# Antibody Fv variants modelled against MJ0206

The target is the uncharacterized protein MJ0206 from Methanocaldococcus jannaschii.

Target sequence: MEFIIKAKGHKNVSATHKTTLEITKEDYLTPTGHCIIGIDADKSMTDFSEEFKEKLRNAKKIIVEIEVEGIKDTIIGEGHKDLILNHPTDMVIRKSNYICPRTLMINANKSAKDINREIVKKLKEGKELIFKIIV

Starting Fv, numbered sequentially along each chain: VH: EVQLVQSGAEVKKPGSSVKVSCKASGGIFKDYAISWVRQAPGQGLEWMGVIFPVVGTADYAQKFQGRVTITADESTSTAYMELSSLRSEDTAVYYCARGEPFSPDRIILYWGQGTLVTVSS VL: NFMLTQPHSVSESPGKTVTISCTRSSGDIEKSSVQWYQQRPGSAPTTVIYRFTDRPSGVPDRFSGSIDSSSNSASLTISGLKTEDEADYYCQSRARGSGVQVFGGGTKLTVL

All structures and effects on binding are computed predictions, presumably reasonable but not measured.

## Trial 1: heavy Val54Ile/light Arg96Ser

In the starting design, the first reference, heavy Val54 (CDR-H2) rests against target Pro31, and light Arg96 (CDR-L3) grazes target Asp27. The variant is predicted to bind about as tightly as the reference and is not kept. Ile54 and Ser96 make much the same contacts as their predecessors, which probably explains the tie.

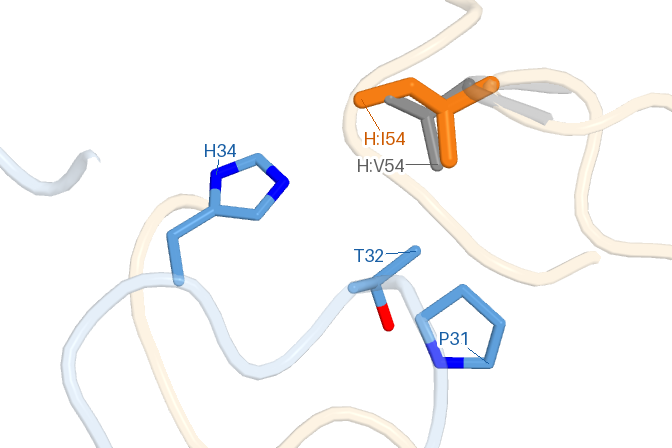
Heavy Val54Ile, with the old side chain in gray, the new one in orange, and target Pro31, Thr32 and His34 in blue. Here and below, any dashes link polar atoms that lie close in one sampled model; the discussion ignores those that don't recur across predictions.

## Trial 2: heavy Arg106Pro/light Ser32Ala

Heavy Arg106 (CDR-H3) lies against target Thr30, while light Ser32 (CDR-L1) brushes target Glu26 and Asp27. Predicted binding deteriorates, and the reference stands. Pro106 hardly reaches Thr30, Ala32 brushes only Glu26, and light Arg51 loses its salt bridge to target Glu26. Proline may constrain CDR-H3 unfavorably, although its effect is not isolated.

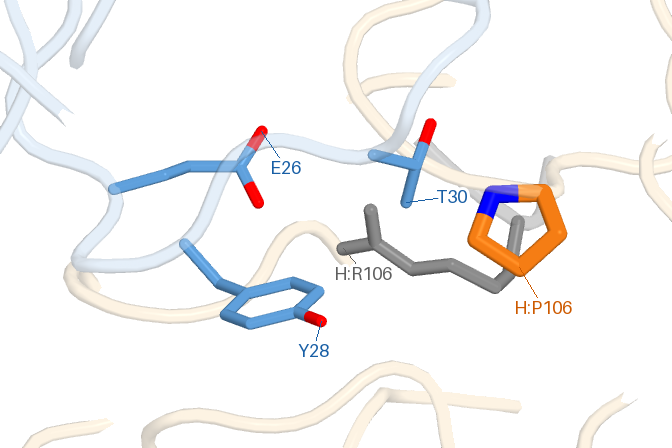
Heavy Arg106Pro with target Glu26, Tyr28 and Thr30.

## Trial 3: heavy Asp105Ser/light Thr53Ile

Heavy Asp105 (CDR-H3) sits near the like charge of target Glu26, and light Thr53 (CDR-L2) contacts target Pro88. Against the reference, modelled binding is stronger, and this variant becomes the reference. Ser105 hydrogen-bonds to Glu26, while Ile53 covers target His87, Pro88 and Pro101. Relief of charge repulsion and broader nonpolar packing are both plausible contributors.

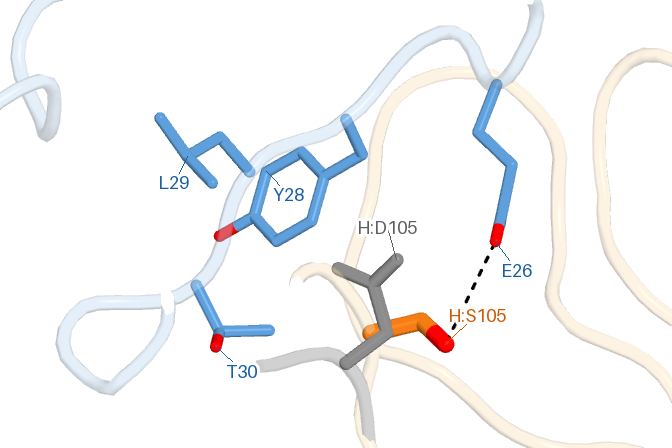
Heavy Asp105Ser with target Glu26, Tyr28, Leu29 and Thr30.

## Trial 4: heavy Ser105Arg/light Ser33Lys

Heavy Ser105 and light Ser33 (CDR-L1) each hydrogen-bond to target Glu26. With these edits in the binder, predicted affinity falls steeply, and the reference is retained. Both new residues form salt bridges with target Glu26 and Asp90, and Arg105 also reaches target Glu22. However, Arg105 approaches the like charge of target Arg102, and CDR-H3 loses backbone hydrogen bonds to target Thr30. Fitting long cations into this acidic patch may cost more than the ion pairs return.

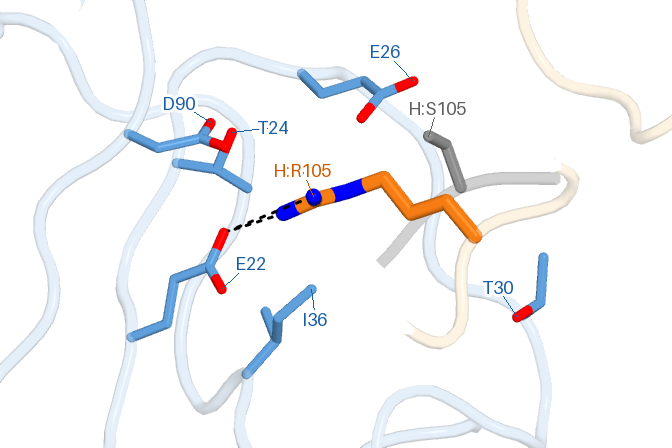
Heavy Ser105Arg with target Glu22, Glu26, Thr30 and Asp90.

## Trial 5: heavy Phe52Ser/light Phe52Leu

Heavy Phe52 (CDR-H2) covers target Thr30 and Pro31, and light Phe52 (CDR-L2) covers target Pro88 and Thr89. In silico, the pair should lower affinity, so it is dropped. Heavy Ser52 retains only Pro31, whereas light Leu52 keeps both partners. Aromatic rings stack well against proline, so losing either ring could account for the decline.

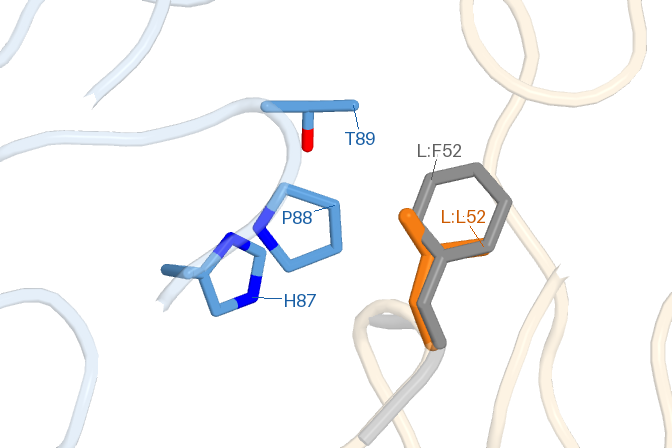
Light Phe52Leu with target His87, Pro88 and Thr89.

## Trial 6: heavy Ser105Asn/light Asp54Gln

Heavy Ser105 hydrogen-bonds to target Glu26, and light Asp54 (CDR-L2) forms a salt bridge with target Arg102. The modelled interface binds about the same, leaving the reference in place. Asn105 keeps the Glu26 bond and adds bonds to the backbone of target Tyr28 and Thr30, though neighboring CDR-H3 residues lose theirs to Thr30. Gln54 hydrogen-bonds to Arg102. Neutral polar groups appear adequate at both positions.

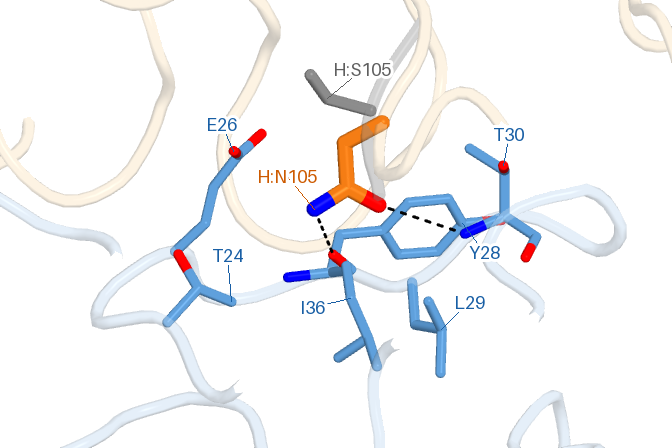
Heavy Ser105Asn with target Glu26, Tyr28 and Thr30.

## Trial 7: heavy Val54Met/heavy Pro104Lys

Heavy Val54 contacts target Pro31. Heavy Pro104 (CDR-H3) leans on target Ile36 and shares a backbone hydrogen bond with target Thr30. The variant is predicted to bind less tightly than the reference and is set aside. Met54 shifts to target His34. Lys104 forms salt bridges with target Glu22, Glu26 and Asp90, while heavy Ser105 loses its bond to Glu26. The cost of stripping water from these charges may outweigh their pairing, though methionine could also contribute.

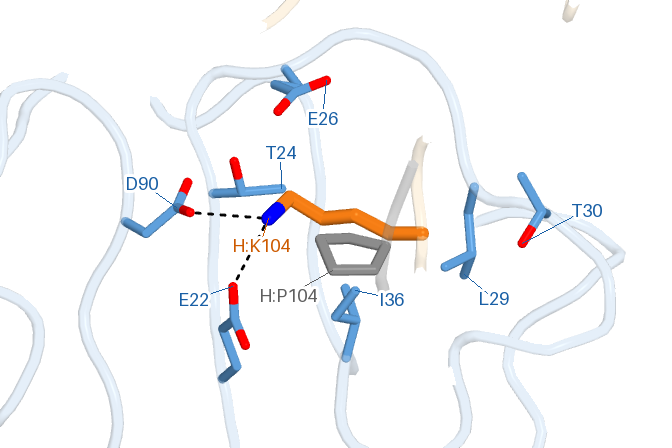
Heavy Pro104Lys with target Glu22, Glu26, Ile36 and Asp90.

## Trial 8: heavy Val54Ile/light Ser32Ala

Heavy Val54 rests on target Pro31, and light Ser32 skims target Glu26 and Asp27. Predicted binding improves slightly, and both edits enter the reference. Ile54 lightly touches target Pro31, Thr32 and His34, Ala32 skims Glu26, and light Arg96 now settles against Asp27. Each edit appeared earlier with another partner and no gain, and the contacts do not clearly explain this small one.

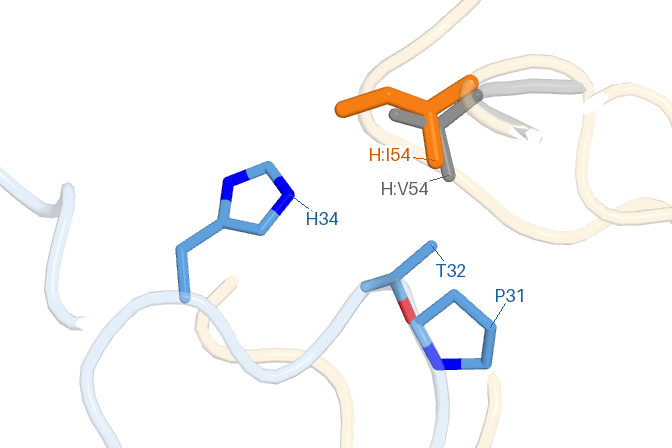
Heavy Val54Ile with target Pro31, Thr32 and His34.

## Trial 9: light Ser33Gly/light Gly99Ala

Light Ser33 hydrogen-bonds to target Glu26, and light Gly99 (CDR-L3) just reaches target Tyr28. Modelled binding is slightly stronger than that of the reference, so both edits are carried forward. Gly33 has no persistent target contact, and Ala99 grazes target Tyr28 and Thr30. Light Arg51 trades a salt bridge with target Glu22 for one with Glu26, bonds to target Thr89 and no longer crowds target Arg102. The benefit may therefore be indirect, through repositioning of Arg51.

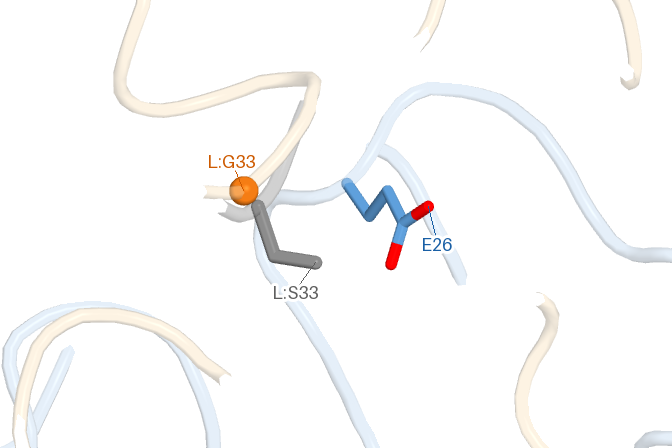
Light Ser33Gly with target Glu26.

## Trial 10: heavy Tyr32Leu/light Arg96Trp

Heavy Tyr32 (CDR-H1) brushes target Thr32, and light Arg96 now forms a salt bridge with target Asp27. When these edits are introduced, computed affinity falls, and neither is kept. Leu32 still brushes Thr32. Trp96 lies against Asp27 without pairing its charge, and light Lys31 loses its packing there. A bulky ring may suit this acidic spot poorly, but the heavy-chain edit cannot be excluded.

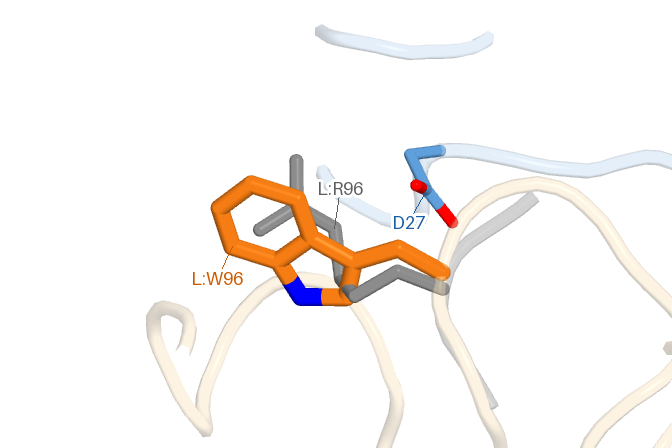
Light Arg96Trp with target Asp27.

## Trial 11: heavy Asp31Asn/heavy Arg106Ile

Heavy Asp31 (CDR-H1) skims target Thr32 and His34. Heavy Arg106 now lies along target Glu26, Tyr28 and Thr30, with a salt bridge to Glu26. In silico, the edits should leave affinity about level, and the reference stays. Ile106 only grazes Thr30, while Asn31 and the backbone of heavy Pro101 engage target His34. Either the arginine contacts are dispensable or the new ones compensate.

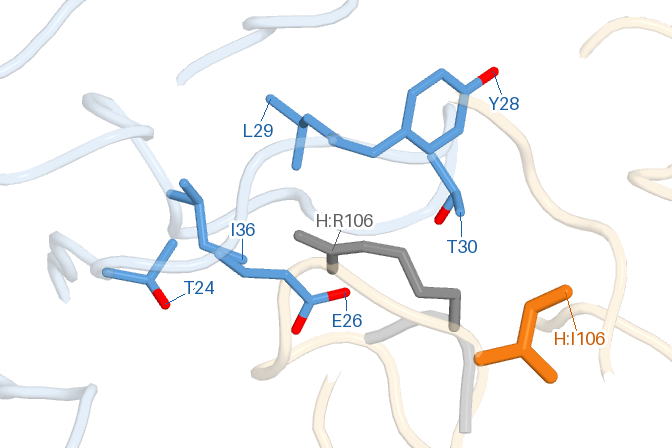
Heavy Arg106Ile with target Glu26, Tyr28 and Thr30.

## Trial 12: heavy Val55Ile/light Tyr50Trp

Heavy Val55 (CDR-H2) sits against target Pro31, and light Tyr50, a framework residue, scarcely meets target Arg102. The variant is expected to bind much as the reference does and is not adopted. Ile55 keeps the Pro31 contact and Trp50 leans on Arg102, but heavy Arg106 loses its salt bridge to target Glu26. The added bulk seems tolerated without net benefit.

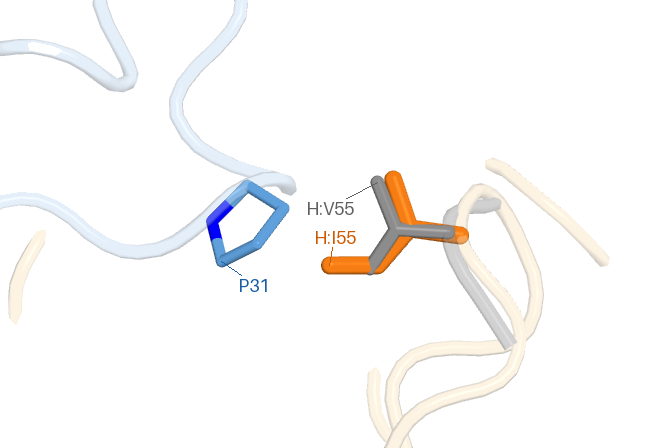
Heavy Val55Ile with target Pro31.

## Trial 13: heavy Phe102Ser/light Phe52Ser

Heavy Phe102 (CDR-H3) has marginal contact with target His17, while light Phe52 covers target Pro88 and Thr89. The complex is predicted to be less tight, so the reference is unchanged. Ser102 hydrogen-bonds to His17, but light Ser52 only grazes Pro88, and adjacent light Arg51 loses its bonds to target Glu26 and Thr89. Loss of the light-chain ring is a likely cause, consistent with trial 5, though neither trial isolates it.

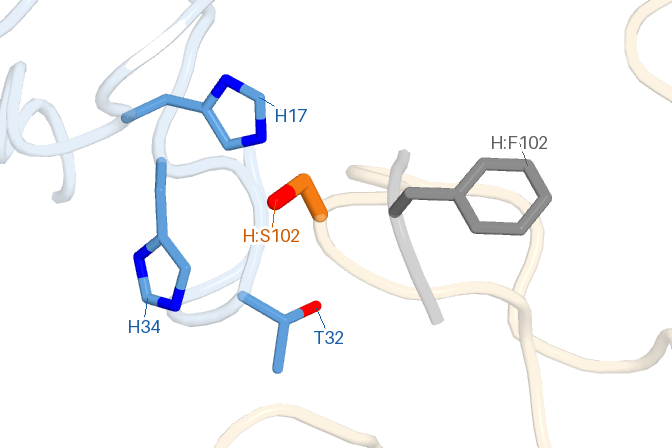
Heavy Phe102Ser with target His17, Thr32 and His34, the old binder superimposed on the new pose.

## Trial 14: heavy Pro104Lys/heavy Arg106Pro

Heavy Pro104 now only brushes target Thr30, Thr32 and Gly33, while heavy Arg106 engages target Glu26, Tyr28 and Thr30. Relative to the reference, predicted binding deteriorates, and the pair is discarded. Lys104 pairs with target Glu22 and Asp90 but nears target Arg102, and Pro106 just reaches Thr30. Light Arg51 loses its salt bridges to target Glu26 and Asp90. As in trials 2 and 7, a constrained loop or a costly buried charge may be responsible.

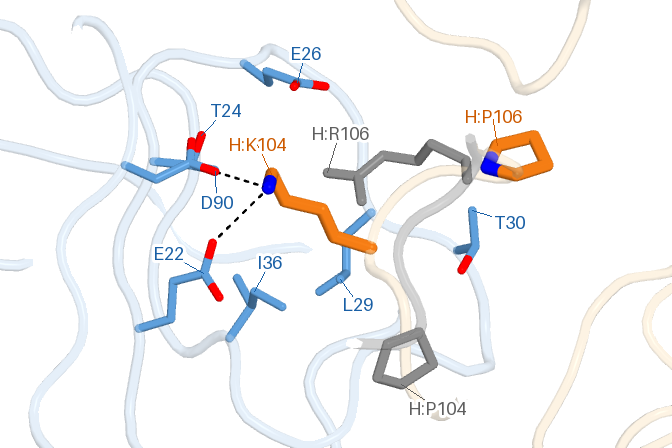
Heavy Pro104Lys/heavy Arg106Pro with target Glu22, Glu26, Thr30 and Asp90, the old binder superimposed on the new pose.

## Trial 15: heavy Asp31His/light Arg96Lys

Heavy Asp31 skims target Thr32 and His34, and light Arg96 pairs with target Asp27. Modelled binding is roughly equivalent to that of the reference, which is retained. His31 rests against His34, whereas Lys96 only grazes Asp27. The salt bridge may be worth little, or the added packing may offset its loss.

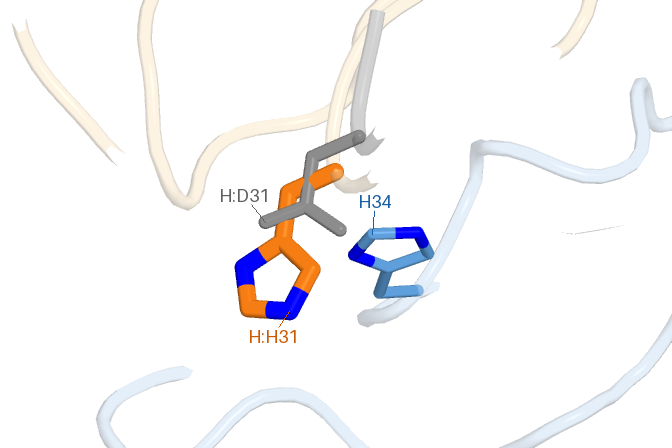
Heavy Asp31His with target His34.

## Heavy Val54Ile/Asp105Ser with light Ser32Ala/Ser33Gly/Thr53Ile/Gly99Ala

The best design overall is the trial 9 variant, which also carries the edits of trials 3 and 8. It is predicted to bind far better than the start, and its interface is modelled with confidence.

Final Fv: VH: EVQLVQSGAEVKKPGSSVKVSCKASGGIFKDYAISWVRQAPGQGLEWMGVIFPIVGTADYAQKFQGRVTITADESTSTAYMELSSLRSEDTAVYYCARGEPFSPSRIILYWGQGTLVTVSS VL: NFMLTQPHSVSESPGKTVTISCTRSSGDIEKAGVQWYQQRPGSAPTTVIYRFIDRPSGVPDRFSGSIDSSSNSASLTISGLKTEDEADYYCQSRARGSAVQVFGGGTKLTVL

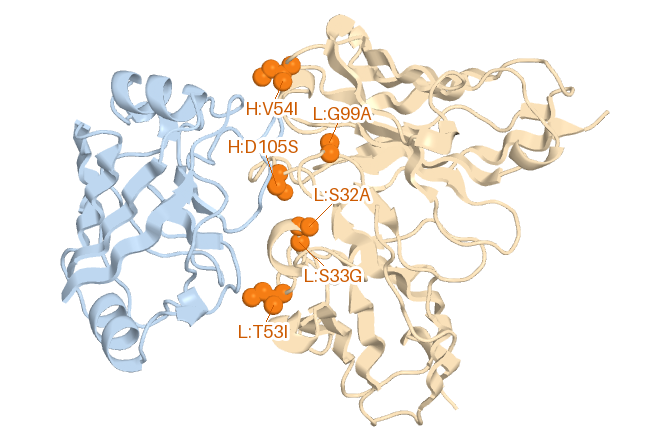
The whole final complex, with the target in pale blue, the binder in pale orange and side chains that differ from the start as orange spheres.

The predictions favor nonpolar cover for the target's loop prolines. Heavy Phe52, Ile54 and Val55 gather on target Pro31, while light Phe52, Ile53 and Ile67 gather on target Pro88. An aromatic ring appears preferable at light 52.

The target's charged surface is met mainly by the light chain. Light Arg51 pairs with target Glu26 and Asp90, light Arg94 with target Glu26 and Asp27, light Lys31 with target Asp40, and light Glu30 with target Lys25, although none of these positions is varied. The salt bridges of light Asp54, light Arg96 and heavy Arg106 seem more negotiable. Near target Glu26, the predictions favor a neutral hydrogen-bond donor, Ser or Asn, at heavy 105 and small residues at light 32 and 33.

They disfavor long cations at heavy 104, heavy 105 or light 33, even though these form salt bridges. Asp at heavy 105, Pro at heavy 106, Trp at light 96 and removal of the Phe52 rings also accompany weaker predicted binding. Because every trial pairs its edits, these single-position preferences remain inferences.